# Designing a minibinder against a Bacteroidota peptidase domain protein

The binder covered two exposed strands of its target, the hydrophobic helix face between them, and the N-terminal tail. That target was a peptidase S24/S26A/S26B/S26C domain-containing protein from Bacteroidota, possibly a single domain of it. All structures and binding outcomes here were predicted, not measured.

Target sequence: MEIQTKQISNEKLFSCVKQAISEGKCARINVKGISMTPFLIDGRDEVFLDAVNPNEICVGMILFVEINNTYILHRVVYVSDNYVILRGDGNVSQSEKVSFEQIVAKVSAVIRNGKRINYRSYHWQLYALFWPKSHRMRILFLKIFRKLSKIKRIFSGTIA

Starting binder, 82 residues: DQYFIIESSDGTTTIFFKNEIDDGVVVVDLEPGATVEESYRERDENGDEVHYFIIRSKDGTRYRLRFNPNAPEGTVELVKIQ

A model of the two together, with the target as the first chain:
């Protein structure tokens, strides 16, 4: 089997991805960073990105959006006629107001340990429902998650 | 490291990798009919996190694509495993 390789700029990467999604192609991306913890974890999870119609957008969905030539993957916490407000699950208070024109895709599924978790599944819907909307409760849950995550990494990463 | 896997309905698959060396993007076009079955990352003998992809060609042969974003030369290697 032969492969063809080439190099492109970072700017061209994102325009290619946007065009592919608009054409109905299937896109899969690895999760990076901590802003969607505990739901999405860097190194554990990948996500599928699909085109999204503005009329299907609702609270609890995760969107891939363009902000100032960068891209973020955050949860919808509020929907209006003209914009949405996004917040990363791992962000205590920081949120983003985005217009519908900035929305590139929805996350249609998560791939975790070879399993696909569809955005319409009970697991997804229950998490979206229970994840605390209160600033104070998010602080508490994220502190607990980060402590448990640190303990788990110690046990899985240090047995040599 | 960030990667995207784009699969078209015509059976073409393209993988995009962020290259740590020159901040560019490496684009890998697979042969028609080839698909990505699995992706994972492991630490190699030098301590670098290396990305691996298990690729099935149209005839069913399996290959392992290795991408090391920190390699000083070619960041992509393909090895037959079946």
């Amino acid at each position: 089997m032969e492969i063809q390789t080439k190099q492109i700029s970072n700017e061209k990467l994102f325009s290619c991805v946007k065009q592919a999604i608009s054409e109905g192609k299937c896109a899969r991306i690895n999760v990076k960073g901590i802003s969607m913890t505990p739901f999405l974890i860097d190194g554990r999870d990948e996500v599928f990105l699909d085109a999204v119609n503005p009329n299907e957008i609702c609270v609890g969905m995760i969107l891939f959006v363009e902000i100032n030539n960068t891209y973020i993957l955050h949860r919808v916490v509020y929907v209006s006629d003209n914009y949405v407000i996004l917040r990363g699950d791992g962000n205590v208070s920081q949120s983003e107001k985005v217009s519908f024109e900035q929305i590139v895709a929805k996350v249609s599924a998560v791939i975790r340990n070879g399993k696909r978790i569809n955005y319409r599944s009970y697991h997804w819907q229950l998490y979206a429902l229970f994840w605390p909307k209160s600033h104070r409760m998010r602080i508490l849950f994220l502190k607990i998650f980060r402590k448990l995550s640190k303990i788990k990494r110690i046990f899985s990463g240090t047995i040599a | 490291d960030q990667y995207f896997i784009i699969e078209s309905s015509d059976g073409t698959t393209t993988i995009f990798f962020k290259n740590e060396i020159d901040d560019g993007v490496v684009v890998v076009d697979l042969e028609p009919g080839a698909t990505v079955e699995e992706s994972y990352r492991e630490r190699d003998e030098n301590g670098d996190e290396v990305h691996y992809f298990i690729i099935r060609s149209k005839d069913g042969t399996r290959y392992r694509l290795r991408f090391n974003p920190n390699a000083p030369e070619g960041t992509v290697e393909l090895v037959k495993i079946q």

In the starting model, the binder's first strand paired with the target around Cys26 and Arg28, and its third strand ran along target Gln4 to Ile8. Each step mutated the running best, initially this binder, and only improvements were carried forward.

## Step 1: I5D and E7Y

The predicted effect of I5D with E7Y was negative. On the binder's first strand, Asp5 added a salt bridge to target Arg28, and Tyr7 reached target Cys26 and Phe48. However, binder Phe4, Ile6 and Phe16 each lost hydrophobic contact, which may have outweighed those gains.

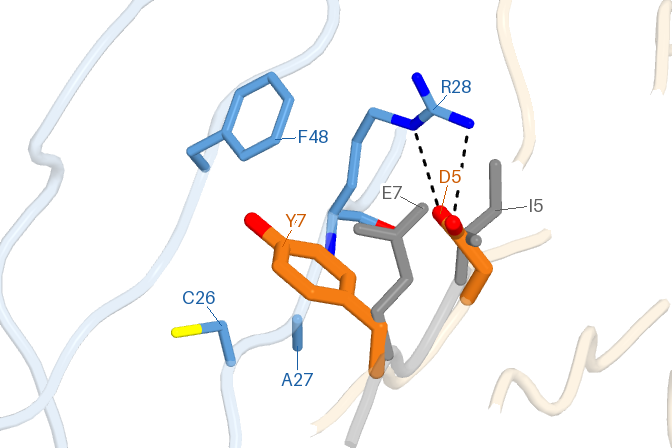
E7Y and I5D, with old side chains gray, new ones orange, and target Cys26, Ala27, Arg28 and Phe48 blue. These views use one predicted model apiece and draw its polar contacts as dashes; only those that persist from model to model count as bonds in the text.

## Step 2: Q2F and N19I

Q2F and N19I had a strongly negative predicted effect, and the binder could no longer be placed reliably. Its Gln2 had hydrogen-bonded to target Asn30, which a phenylalanine side chain cannot do. Binder Asn19 had no consistent contact, but mutating it may also have mattered.

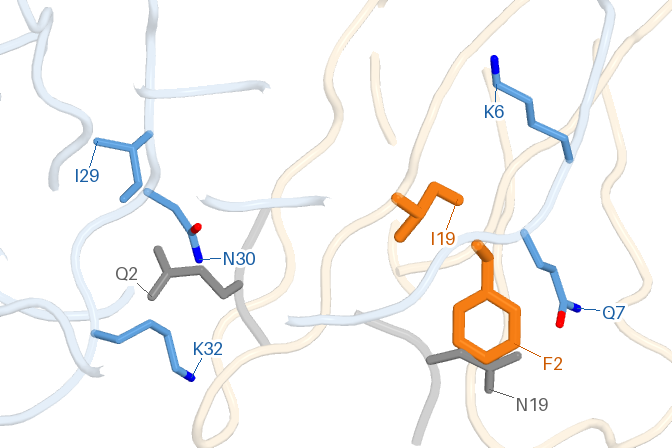
Q2F and N19I, overlaid on the earlier pose, with target Lys6, Gln7, Asn30 and Lys32.

## Step 3: I5Q, G24W and E31V

For I5Q, G24W and E31V, the prediction was negative. Binder Gln5 preserved the contacts with target Arg28, while Trp24 only grazed the surface. Binder Val31 stayed against target Met1 but lacked glutamate's hydrogen bond to the target Glu2 backbone, a plausible cost.

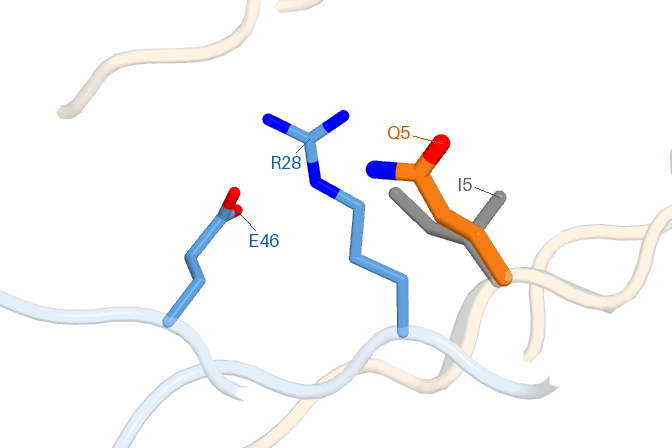
I5Q with target Arg28 and Glu46.

## Step 4: I5F, F16Y and D22G

Combining I5F, F16Y and D22G gave a negative predicted effect. Binder Phe5 still lay against target Arg28, and Gly22 made little contact. Binder Tyr16 kept target Ile8 and Leu13 but lost Cys16, perhaps because its hydroxyl suited this greasy patch poorly.

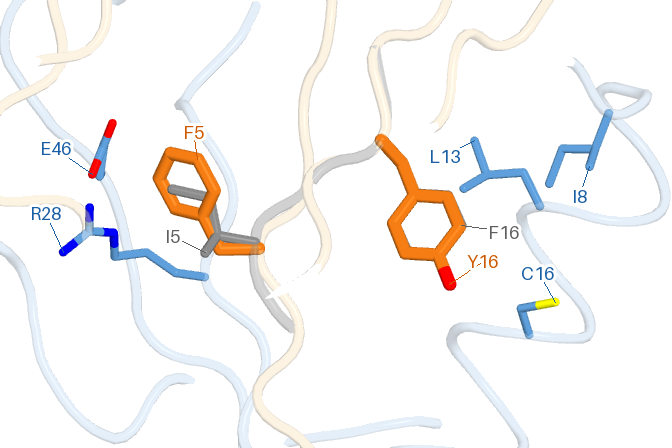
F16Y and I5F with target Ile8, Leu13, Cys16 and Arg28.

## Step 5: A34G and V76I

A34G with V76I was predicted to be neutral. Before and after, these binder positions merely brushed target Met1 and Ile3, respectively, so there was probably little to gain or lose.

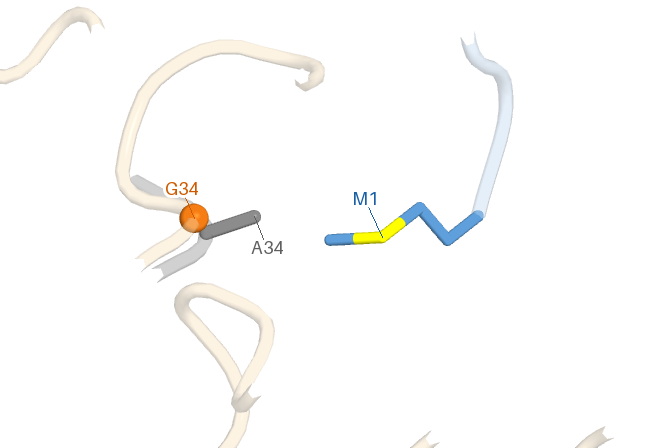
A34G with target Met1.

## Step 6: G24R and I55H

The modelled effect of G24R and I55H was neutral. Binder Arg24 settled against target Gln7, while His55 gave up isoleucine's contact with target Met1. Other contacts along the target's N-terminal stretch came and went, apparently balancing out.

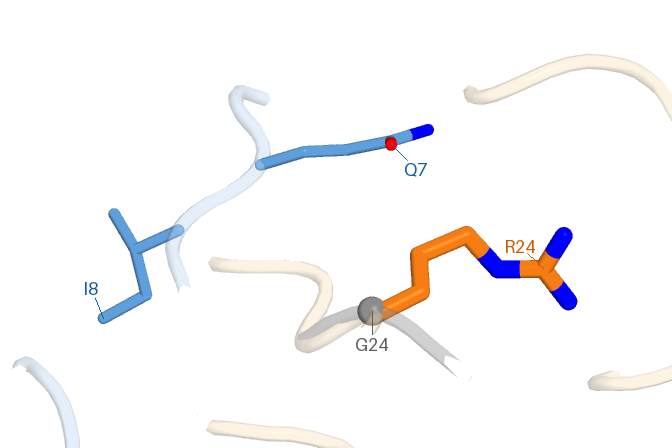
G24R with target Gln7 and Ile8.

## Step 7: D1Y and Y63W

D1Y plus Y63W came out negative in the prediction. Binder Tyr1 reached target Asn10, Leu13, Ile29 and Tyr71, but the hydrogen bonds around target Asn30 were rearranged. Binder Trp63 also lost tyrosine's bond to the target Met1 backbone. The added packing seemingly did not compensate.

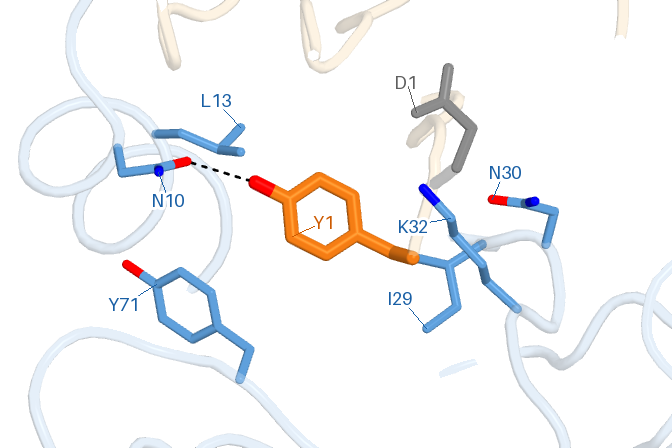
D1Y, with the old binder overlaid on the new pose, among target Asn10, Leu13, Ile29, Asn30 and Tyr71.

## Step 8: D1F, F4E and R41K

Together, D1F, F4E and R41K had a large negative predicted effect, leaving no dependable binding arrangement. Binder Phe4 had sat among target Leu13, Phe14, Val17, Ile29 and Phe64, where burying a charge should be expensive. That is the likeliest cause, although the other mutations also altered interface residues.

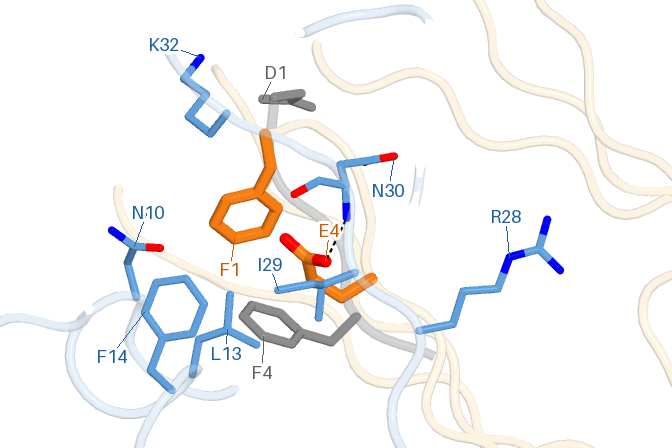
F4E and D1F with target Leu13, Phe14, Ile29 and Asn30.

## Step 9: E7L, D29W and Y63F

The predicted effect of E7L, D29W and Y63F was positive, making this the running best. Binder Leu7 added packing against target Cys26, and Trp29 spread across target Gln4, Thr5 and Lys6, both retaining their backbone pairing. Binder Phe63 still touched target Met1 without the hydrogen bond. Covering the paired strands with nonpolar side chains may have helped, though no mutation was tested alone.

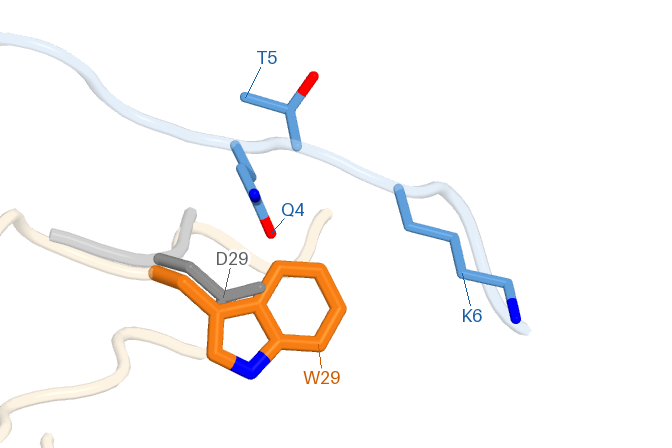
D29W with target Gln4, Thr5 and Lys6.

## Step 10: F4V and W29K

F4V and W29K were neutral in the model. Binder Val4 lost target Phe64 but held Leu13, Val17 and Ile29, suggesting that a smaller hydrophobe could serve. Binder Lys29 kept only its backbone pairing, a loss possibly offset by a new salt bridge from binder Asp1 to target Lys32.

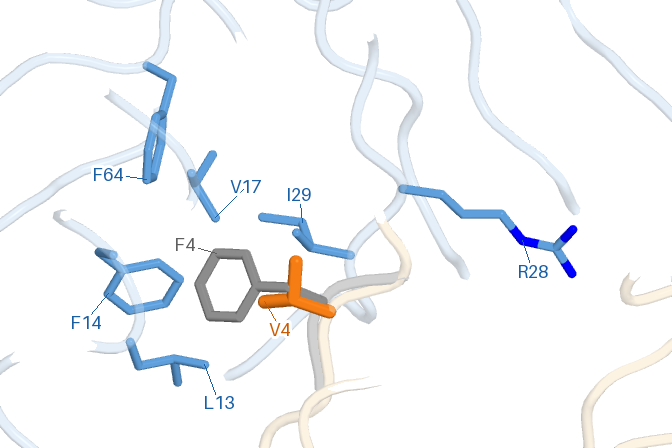
F4V with target Leu13, Val17, Ile29 and Phe64.

## Step 11: L7V, E31T and R41W

With L7V, E31T and R41W, the computed effect was negative. Binder Val7 lost its pairing with target Cys26, Thr31 lacked the hydrogen bond to target Glu2, and Trp41 could not replace arginine's salt bridge to target Asp42. Any of these could have contributed.

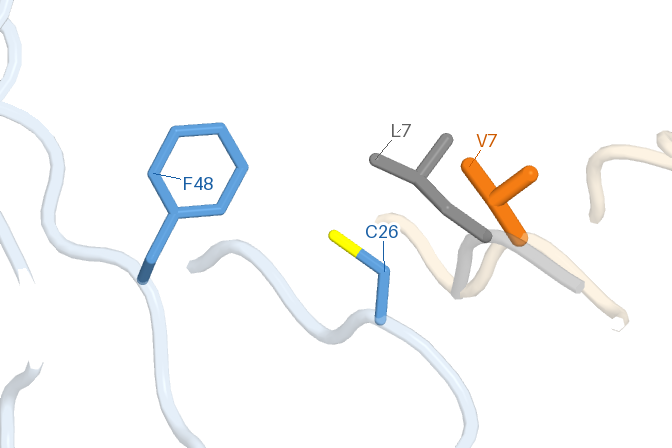
L7V with target Cys26 and Phe48.

## Step 12: E31M, V36D and I55L

E31M, V36D and I55L drew a strongly negative prediction, with the binder's placement uncertain. Binder Glu31 and Ile55 had held the target's N-terminus, and Val36 had contacted target Arg28. Without a trustworthy structure, the cause remained unclear.

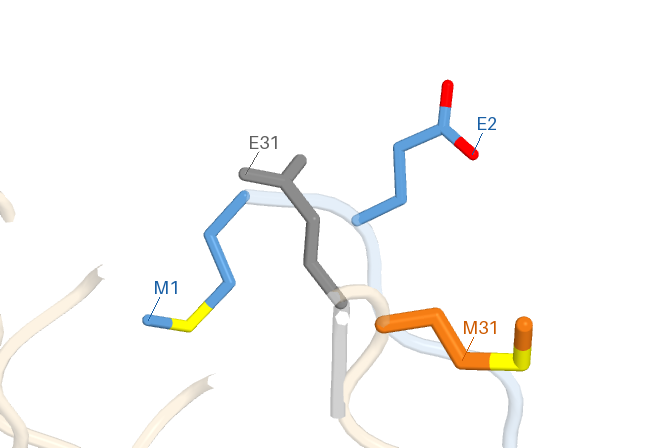
E31M with target Met1 and Glu2.

## Step 13: L7E and W29K

Pairing L7E with W29K had a negative predicted effect. Both binder positions kept their backbone bonds but lost their packing, on target Cys26 and Gln4 to Lys6 respectively. Since W29K had been tolerated alongside F4V, the comparison tentatively pointed to binder Leu7 as useful.

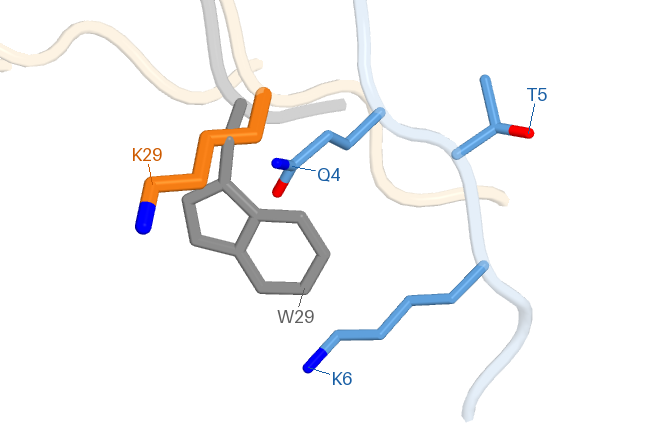
W29K with target Gln4, Thr5 and Lys6.

## Step 14: I6V, S8P and V25M

The prediction for I6V, S8P and V25M was sharply negative. Binder Ile6 had nestled against target Ala20, Lys25 and Ala27, whereas the shorter valine hardly reached the surface. Binder Pro8 and Met25 preserved the earlier contacts, although proline may have strained the first strand.

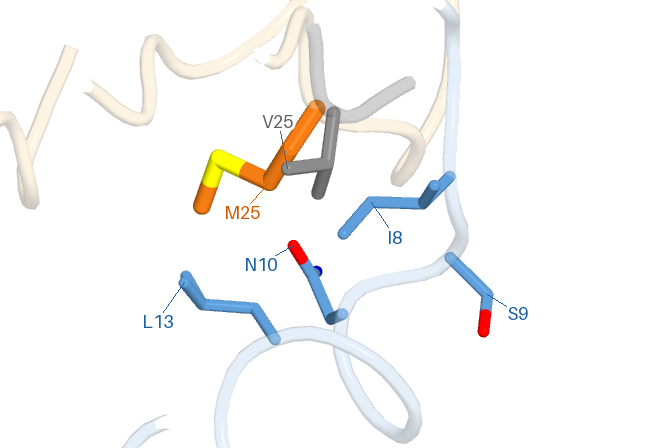
V25M with target Ile8, Ser9, Asn10 and Leu13.

## Step 15: A34L and S39D

A34L and S39D produced a large negative effect in the model. Binder Leu34 gained contact with target Met1, but Asp39 replaced serine's hydrogen bond to target Glu46 with a nearby negative charge. Repulsion between the carboxylates was the likely problem.

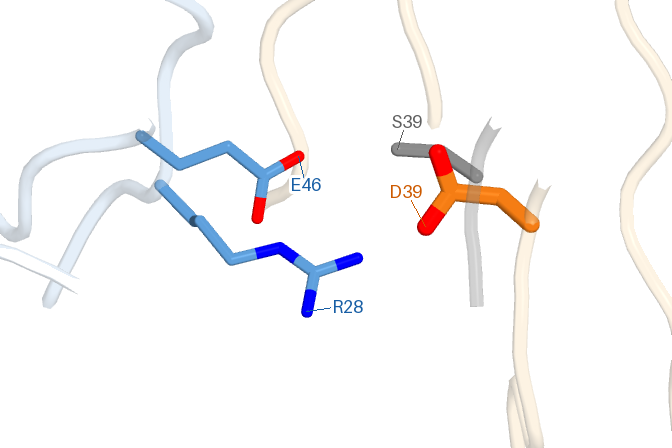
S39D with target Arg28 and Glu46.

## Step 16: Y3N and I55D

For Y3N with I55D, the predicted effect was strongly negative, and no convincing complex emerged. Binder Tyr3 had lain across target Ile29, Asn30 and Glu46, hydrogen-bonding to the last two, while Ile55 had touched target Met1. Small polar replacements probably served these sites poorly.

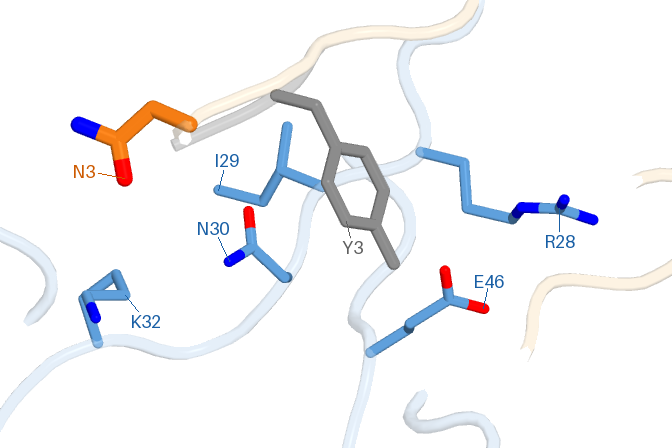
Y3N, overlaid on the earlier pose, with target Ile29, Asn30 and Glu46.

## Step 17: D1G and S9P

D1G and S9P had a positive predicted effect and joined the running best. Binder Gly1 retained the backbone bond to target Asn30, which needs no side chain. Binder Pro9 met target Lys25, where serine had made no lasting contact, and may have stiffened its loop. Their separate contributions were unresolved.

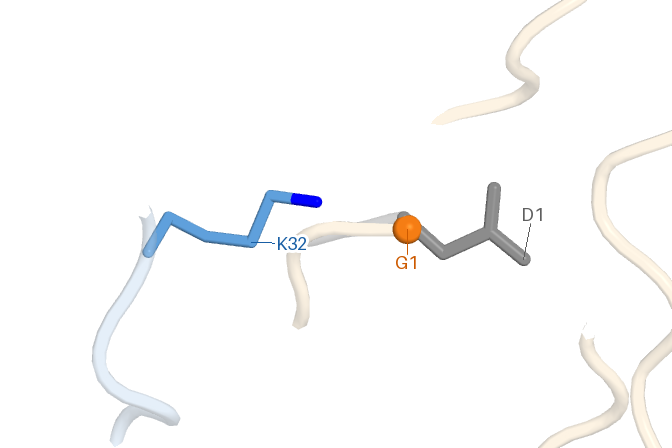
D1G with target Lys32.

## Step 18: G24I and S39A

G24I with S39A had a neutral predicted effect. Binder Ile24 gained packing against target Gln7, while Ala39 lost serine's hydrogen bonds to target Arg28 and Glu46. This suggested that the trouble with S39D had been the added charge more than the missing hydroxyl.

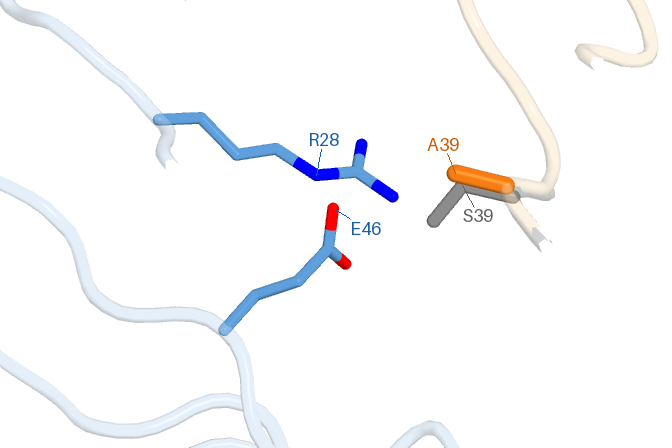
S39A with target Arg28 and Glu46.

## What this target wants from a binder

The best design came from step 17 and carried D1G, E7L, S9P, D29W and Y63F. Their combined predicted effect relative to the start was strongly positive, and the interface was modelled with confidence.

Final sequence: GQYFIILSPDGTTTIFFKNEIDDGVVVVWLEPGATVEESYRERDENGDEVHYFIIRSKDGTRFRLRFNPNAPEGTVELVKIQ

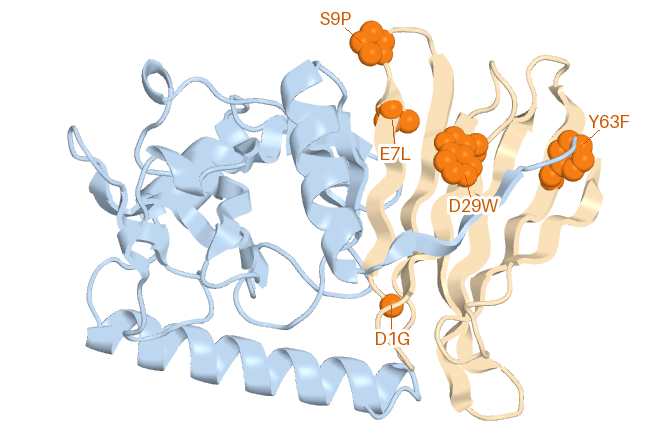
The final complex, with the target pale blue, the binder pale orange and the mutated side chains as orange spheres.

The predictions favored backbone pairing along both target strands, with hydrophobic binder residues at 4, 6, 16 and 25 against the intervening surface. Phenylalanine or valine served at 4, while the preferred design kept isoleucine at 6 and phenylalanine at 16. Leucine at 7, tryptophan at 29 and phenylalanine at 63 were favored as a group, as were glycine at 1 and proline at loop position 9.

Around that core, the models favored keeping binder Gln2 and Tyr3 for hydrogen bonds near target Asn30, Arg41 opposite target Asp42, and Glu31 at the target's N-terminus. A small, uncharged residue suited binder position 39.

Because mutations always came in groups, the warnings are inferences. The predictions argued against charge at binder position 4, an acid facing target Glu46, proline within the first strand, and trading established hydrogen bonds for bulk around target Asn30.